Substitutions in a minibinder against a Streptomyces acyl carrier protein

The target was an acyl carrier protein from Streptomyces.

Target sequence: MRAEAAATIRAFLARRFPDETVEDGQDIFATGLATSLFTMELVRFVERTFGFEVPDRELQMSSFRSIDAMADLVVRMDTASATG

Starting binder sequence: NLPEESPEEAERIMGEVKREANAEIDEQERAGLGREEEKRESRRFLIELRDKYRDYPGVQRIFDNFFGALMPPQ

Folding the sequences together gives this model.
């Protein structure tokens, strides 16, 4: 699940930024790759692709900072959904 | 001196924020903006959206947490 989530997110970023190589741990905000509105595009992509709504407390840069961060978010939301 | 909105109202507003942002993303994509123009218009749009909801402290806090480093201070 986590590896599949990371691969899916990686593929999305590759399509969105075809001229860039984005490593799984790379901070996409610090490098200037992401615009301010792109953060909402990431939220939309994650919600639609993985079938959950991102709660307000996860609407923060740390949850979307990298491929790894977003994959971890997906795992957290899947675990939270299973228990709640 | 505004009281913080209820969790339910904040959730509703954030749903609207997501829909507004999604519409703008789609519009910018349709317009075929260059990278630099996309950056400028995205910043303008989010500043305007932040101002639209200025009376909602909980929503403003989410904006600060999610976009604060990406937008100039008000």
């Amino acid at each position: 699940m986590r590896a599949e989530a990371a691969a899916t997110i990686r593929a999305f970023l590759a399509r969105r930024f075809p001229d860039e190589t984005v490593e799984d741990g790379q901070d996409i905000f610090a490098t200037g790759l992401a615009t301010s509105l792109f953060t909402m595009e990431l939220v939309r992509f994650v919600e639609r692709t993985f079938g959950f709504e991102v709660p307000d407390r996860e609407l923060q840069m740390s949850s979307f900072r990298s491929i790894d961060a977003m994959a971890d978010l997906v795992v957290r939301m899947d675990t939270a959904s299973a228990t709640g | 001196n505004l009281p913080e909105e209820s969790p339910e109202e904040a959730e509703r507003i954030m749903g609207e924020v997501k829909r507004e942002a999604n519409a703008e993303i789609d519009e910018q994509e349709r317009a075929g903006l260059g990278r630099e123009e996309e950056k400028r218009e995205s910043r303008r749009f989010l500043i305007e959206l932040r101002d639209k909801y200025r009376d909602y402290p909980g929503v403003q806090r989410i904006f600060d947490n999610f976009f604060g480093a990406l937008m100039p201070p008000q």

All structures and changes in binding were predicted by computer, not measured at the bench.

Step 1 made Q28V+N65T in the starting binder, the first template, and the predicted binding call was no change. Binder Gln28 in helix 1 only grazed target Leu37, as did valine. In helix 3, Asn65 and its threonine replacement both skirted target Leu59, Gln60 and Met61. Binder Ser42 gained a hydrogen bond to the backbone of target Leu37 without evident benefit, and the template was kept.

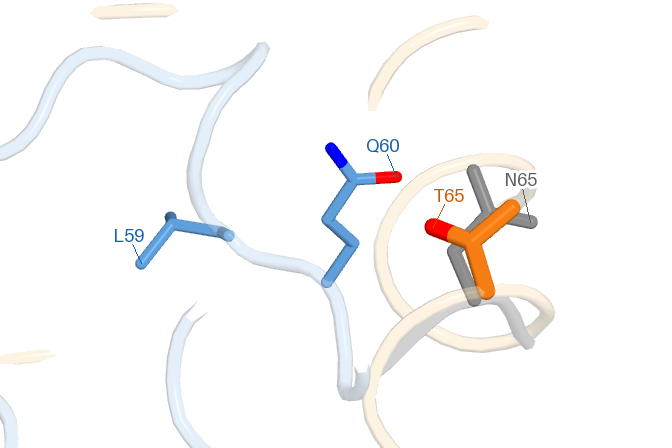
N65T beside target Leu59 and Gln60, with the old side chain gray, the new one orange and target residues blue. The close-ups each come from a single predicted structure, whose polar contacts are dashed; the text goes by what most predictions agree on, which may be fewer bonds.

For Q28Y+F66D, in step 2, binding was expected to be far weaker than the template's. Binder Phe66 in helix 3 had rested against target Thr39, Met40, Val43, Leu59, Gln60, Met61 and Phe64. The variant could not be placed reliably. Burying a carboxylate in that largely nonpolar patch seemed a likelier cause than the peripheral tyrosine.

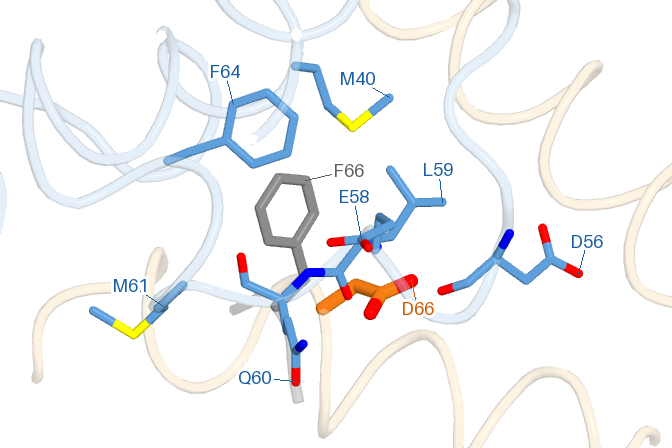
F66D with target residues including Met40, Leu59, Met61 and Phe64.

Step 3, E11K+K18N+L70V+M71F, amounted to a large predicted setback. Binder Lys18 in helix 1 had lain against target Met40, formed a salt bridge with Glu47 and hydrogen-bonded to the Val54 backbone, while binder Leu70 covered target Phe29 and Ser36. Shorter side chains may have fallen short of these partners, outweighing any relief from reversing the charge of binder Glu11 near target Glu53. No dependable complex emerged to confirm this.

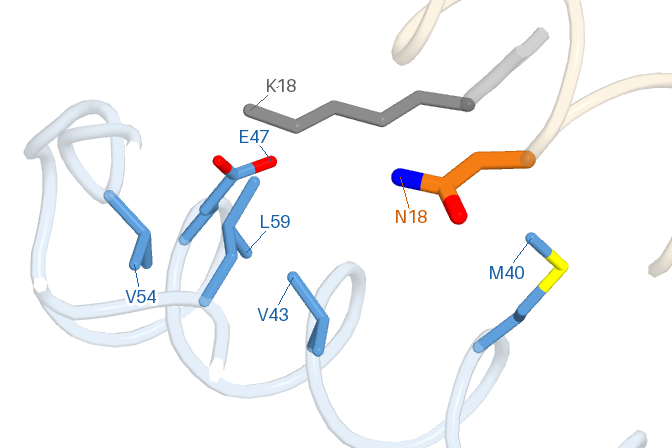
K18N with target Met40, Val43, Glu47, Val54 and Leu59.

In step 4, modeling suggested that with L46Y+I62M+F67R+L70F the binder lost much of its affinity. Each replaced residue had supplied nonpolar packing: Leu46 against target Ser36 and Leu37, Ile62 against target Asp56 and Leu59, Phe67 against target Thr39 and Met40, and Leu70 against target Phe29 and Ser36. The variant's position was uncertain, but crowding by the new rings or a charge beside target Met40 could have been responsible.

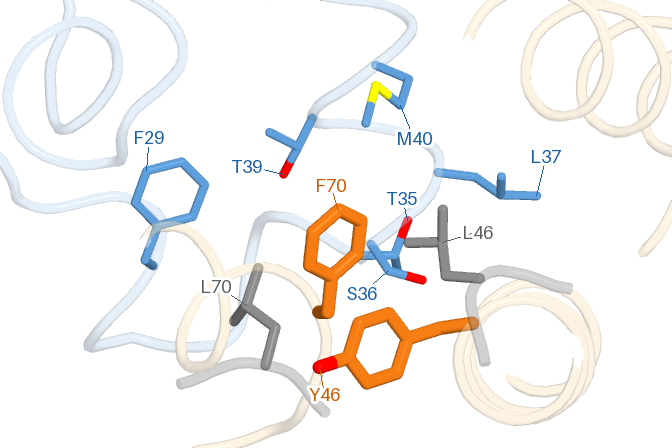
L70F and L46Y with target residues including Phe29, Ser36 and Leu37.

The computed call for K18G+L46E, in step 5, was a large loss, with no well-defined binding mode. Glycine removed the side chain that had reached target Glu47 and Val54, and glutamate put a charge where helix 2 had met target Leu37. Either might have been enough.

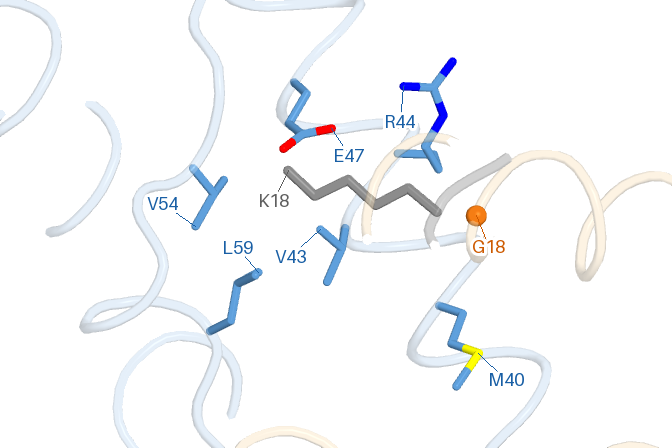
K18G with target residues including Met40, Glu47 and Val54.

The F45Q+F67L variant of step 6 was expected to bind far more weakly than the template. Binder Phe45 had leaned on target Leu37, and binder Phe67 on target Thr39 and Met40. Losing both rings plausibly thinned the hydrophobic cover over this target helix, although the new complex was too uncertain to inspect.

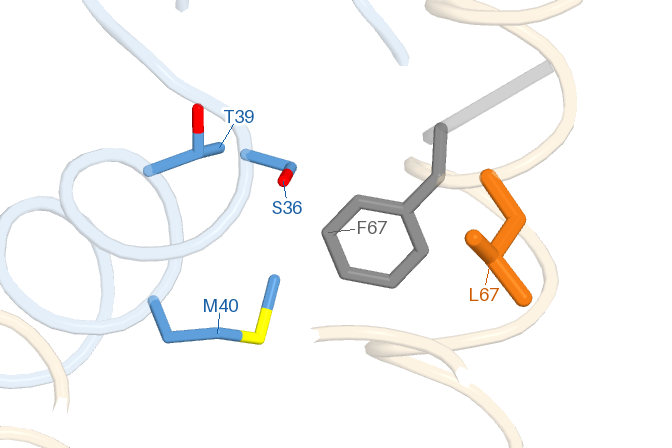
F67L with target Ser36, Thr39 and Met40.

In summary, the prediction for step 7, A10R+K18L+L46W+A69N, was a major setback. No trustworthy arrangement was found. Leucine could not make the polar bonds of binder Lys18, tryptophan may have been too bulky beside target Ser36 and Leu37, and asparagine replaced the small contact of binder Ala69 with target Met61. Any attraction between the new arginine and target Asp56 apparently did not compensate.

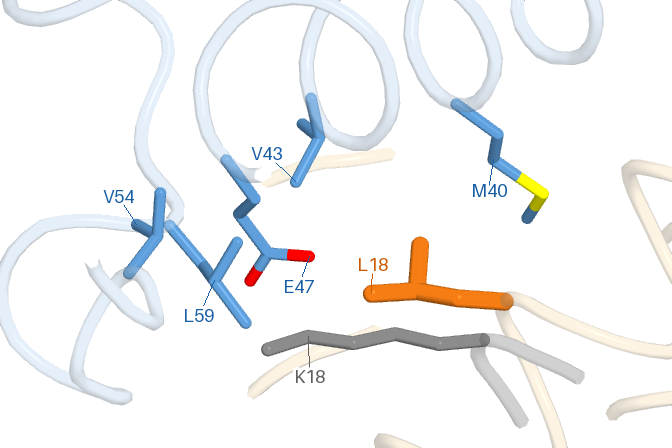
K18L with target Met40, Val43, Glu47, Val54 and Leu59.

Modeling of K18V+F66Y in step 8 suggested a steep drop in affinity and left the binder's placement unresolved. Valine offered no charge to target Glu47, while tyrosine added a hydroxyl that may have fitted poorly among target Met40, Val43 and Phe64. The two effects could not be separated.

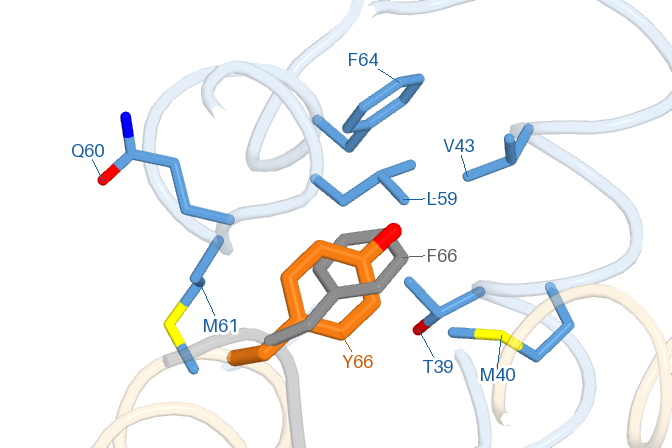
F66Y with target residues including Met40, Val43, Leu59 and Phe64.

For A21H+I25V, in step 9, the predicted call was a large loss. In helix 1, binder Ala21 had sat against target Met40, and binder Ile25 had spanned target Leu37, Met40 and Glu41. Histidine may have needed too much room, and valine may have left a gap, but there was no reliable structure to check. The starting binder remained the template.

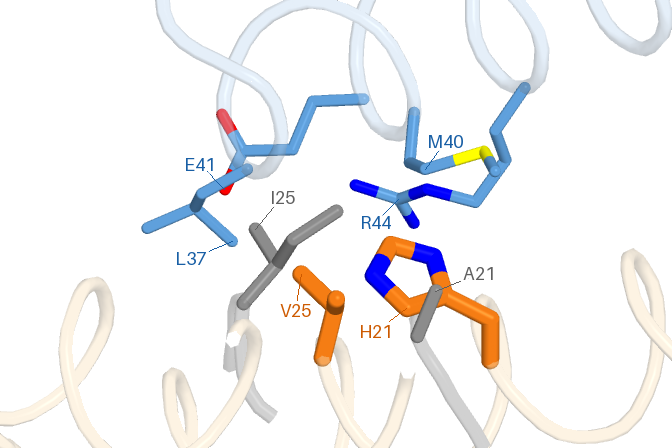
I25V and A21H with target Leu37, Met40, Glu41 and Arg44.

For A21S+F66L, in step 10, binding was expected to be stronger than the template's. Binder Ser21 stayed against target Met40, as alanine had. Binder Leu66 kept target Leu59 and Gln60 but gave up the other partners of phenylalanine, so the contacts alone did not explain the gain. Perhaps a smaller side chain that was still hydrophobic let helix 3 settle more comfortably, though the serine could also have contributed. Both substitutions entered the template.

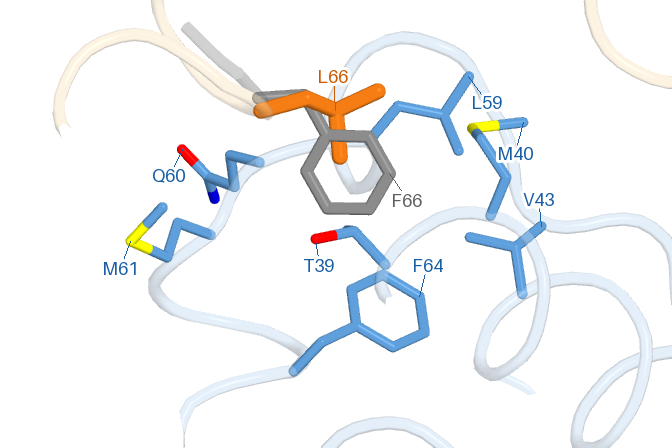
F66L with target residues including Met40, Leu59, Gln60 and Met61.

Step 11, E11S+E37A+K39A+M71L, came out as a predicted improvement. Binder Glu11 had hydrogen-bonded through its backbone to target Asp56 but held a negative charge near target Glu53. Serine also bonded to Asp56, without that repulsion, and binder Lys18 gained a salt bridge to Glu53. Removing an acid from this acidic neighborhood was a plausible benefit, though it was not tested alone. K39A loosened a contact with target Thr35, binder position 37 had no lasting partner, and position 71 still only brushed target Ser36. All four substitutions were carried forward.

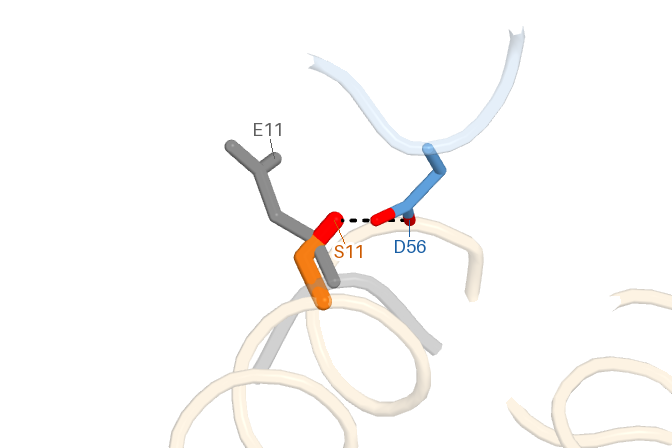
E11S with target Asp56.

In step 12, modeling suggested that K18E+L66F cost the binder much of its affinity, and no credible complex was obtained. The template's Lys18 had paired with target Glu47 and Glu53, so glutamate probably turned attraction into repulsion. Binder Phe66 had been compatible with a defined complex at the start, which made the charge reversal the stronger suspect.

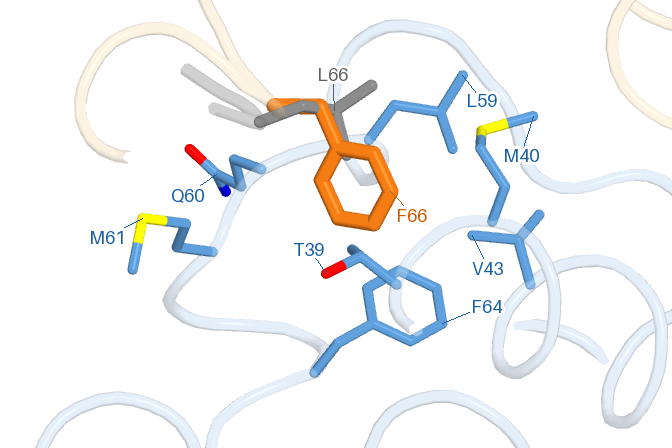
L66F with target residues including Met40, Val43, Leu59 and Gln60.

The computed call for A10R+K18D, in step 13, was a large loss. Binder Arg10 formed a salt bridge with target Asp56, which alanine had scarcely reached. Binder Asp18, however, lost both of the lysine's salt bridges and only skimmed target Met40 and Arg44. Binder Ser11, Met14 and Ile25 also let go of target Asp56, Leu59 and Met40, respectively. A short acidic side chain near the target's glutamates seemed to have loosened helix 1 more than the new bridge could offset.

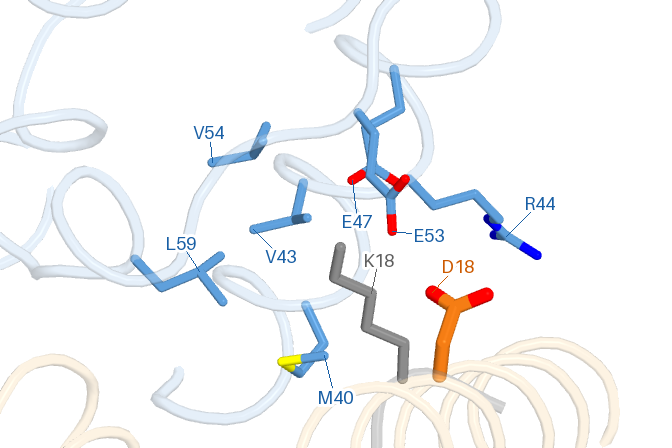
K18D with target residues including Met40, Arg44, Glu47 and Glu53.

With S21G+N22Q, in step 14, binding was expected to be weaker than the template's. Glycine made only glancing contact with target Leu37 and Met40, where serine had fitted against Met40. Binder Gln22 lost the close contact of asparagine with target Arg44, and the salt bridge from binder Asp26 to that arginine disappeared. New packing of binder Lys18 against Arg44 apparently did not make up for these losses.

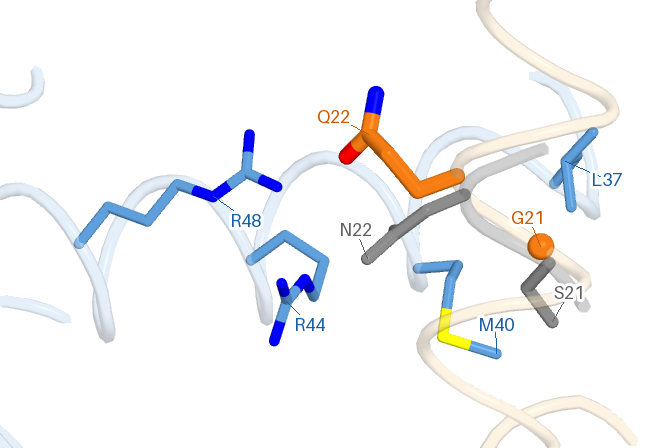
N22Q and S21G with target Leu37, Met40, Arg44 and Arg48.

Step 15, D26E+L66K, was in sum a severe predicted setback, with no convincing placement on the target. Lengthening binder Asp26 kept its charge but may have spoiled the geometry of its bridge to target Arg44. Lysine brought a charge to the mostly nonpolar site by target Leu59, a possible parallel to the aspartate of step 2.

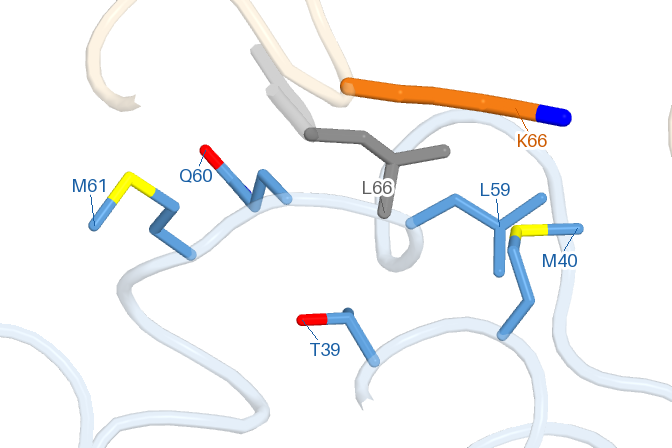
L66K with target Thr39, Met40, Leu59, Gln60 and Met61.

Modeling suggested that with A31L+R43A, in step 16, the binder gained affinity. Neither alanine nor leucine at binder position 31 had a persistent target contact, and both arginine and alanine at position 43 lay at the fringe of target Ser36. The contacts did not account for the result. Both substitutions joined the template.

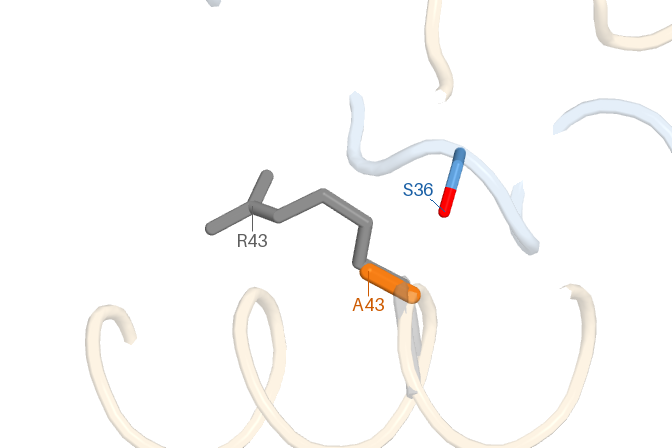
R43A with target Ser36.

The predicted call for L66V+L71E, in step 17, was a large loss. Binder Val66 met target Thr39, Met40 and Leu59 but no longer Gln60, and binder Glu71 lost the leucine's faint contact with target Ser36. Binder Phe67 gained contacts with target Ser36 and Leu37, but binder Met14, Lys18 and Leu70 lost their links to target Leu59, Val54 and Phe29, respectively. Binder Glu29 also came near the like charge of target Glu41. The short, branched valine may have shifted the whole binder, although the new glutamate could have shared the blame.

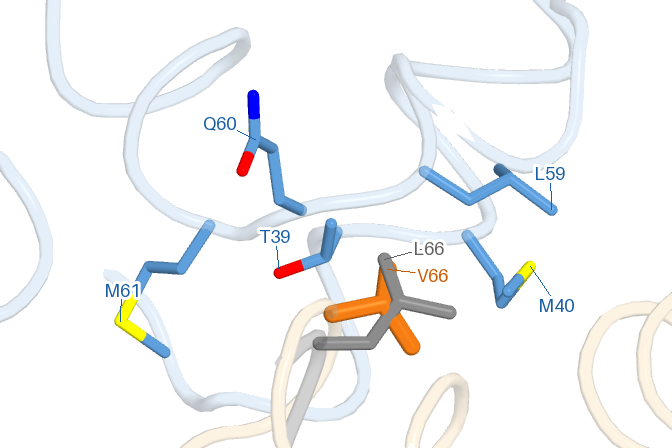
L66V with target Thr39, Met40, Leu59, Gln60 and Met61.

For S11E+R35E+A43R+L66F, in step 18, binding was expected to be weaker than the template's. Binder Phe66 recovered its broad footprint, including target Val43 and Phe64, while binder Met14 settled against target Asp56 and binder Glu11 bonded to that aspartate through its backbone. R35E removed slight contacts with target Gly32 and Leu33, and binder Arg43 stayed marginal to target Ser36. Three substitutions undid parts of earlier gains, so no single cause stood out, but broader packing at position 66 did not ensure a better prediction.

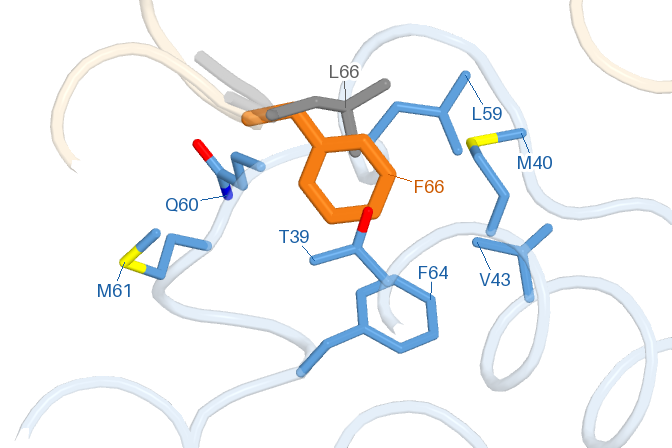
L66F with target Thr39, Met40, Val43, Leu59, Gln60, Met61 and Phe64.

The best design was the template from step 16, carrying E11S+A21S+A31L+E37A+K39A+R43A+F66L+M71L. Its predicted binding was far better than the starting binder's, and its interface was modeled with confidence.

Final binder sequence: NLPEESPEEASRIMGEVKRESNAEIDEQERLGLGREAEARESARFLIELRDKYRDYPGVQRIFDNLFGALLPPQ

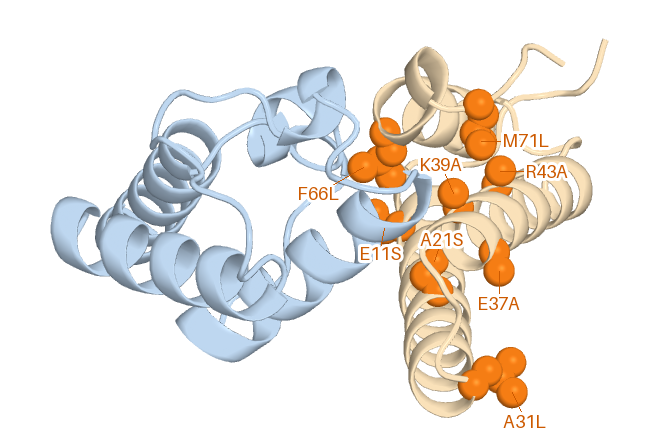
The final complex, with the target pale blue, the binder pale orange and side chains that differ from the start as orange spheres.

The predictions favored a hydrophobic center flanked by matched charges. Binder Ile25, Phe45, Leu46 and Phe67 covered the target helix bearing Leu37 and Met40, while binder Met14, Ile62, Leu66, Ala69 and Leu70 covered target Leu59, Met61 and Phe29. Leucine at binder position 66 featured in the best designs, with phenylalanine tolerated. Position 21 appeared to need a small side chain, alanine or serine, against target Met40.

Around that center, they favored a long, positive Lys18 reaching target Glu47 and the Val54 backbone, and a neutral Ser11 beside target Asp56. The best design also retained binder Asn22 and Asp26 at target Arg44, and binder Glu38 at target Arg16.

The predictions argued against replacing binder Lys18, since every variant that did so fared far worse. They also disfavored variants with a charge, valine or tyrosine at position 66, histidine or glycine at 21, a large ring or an acid at 46, or the loss of Phe67. Because substitutions always came in groups, each of these preferences remained an inference.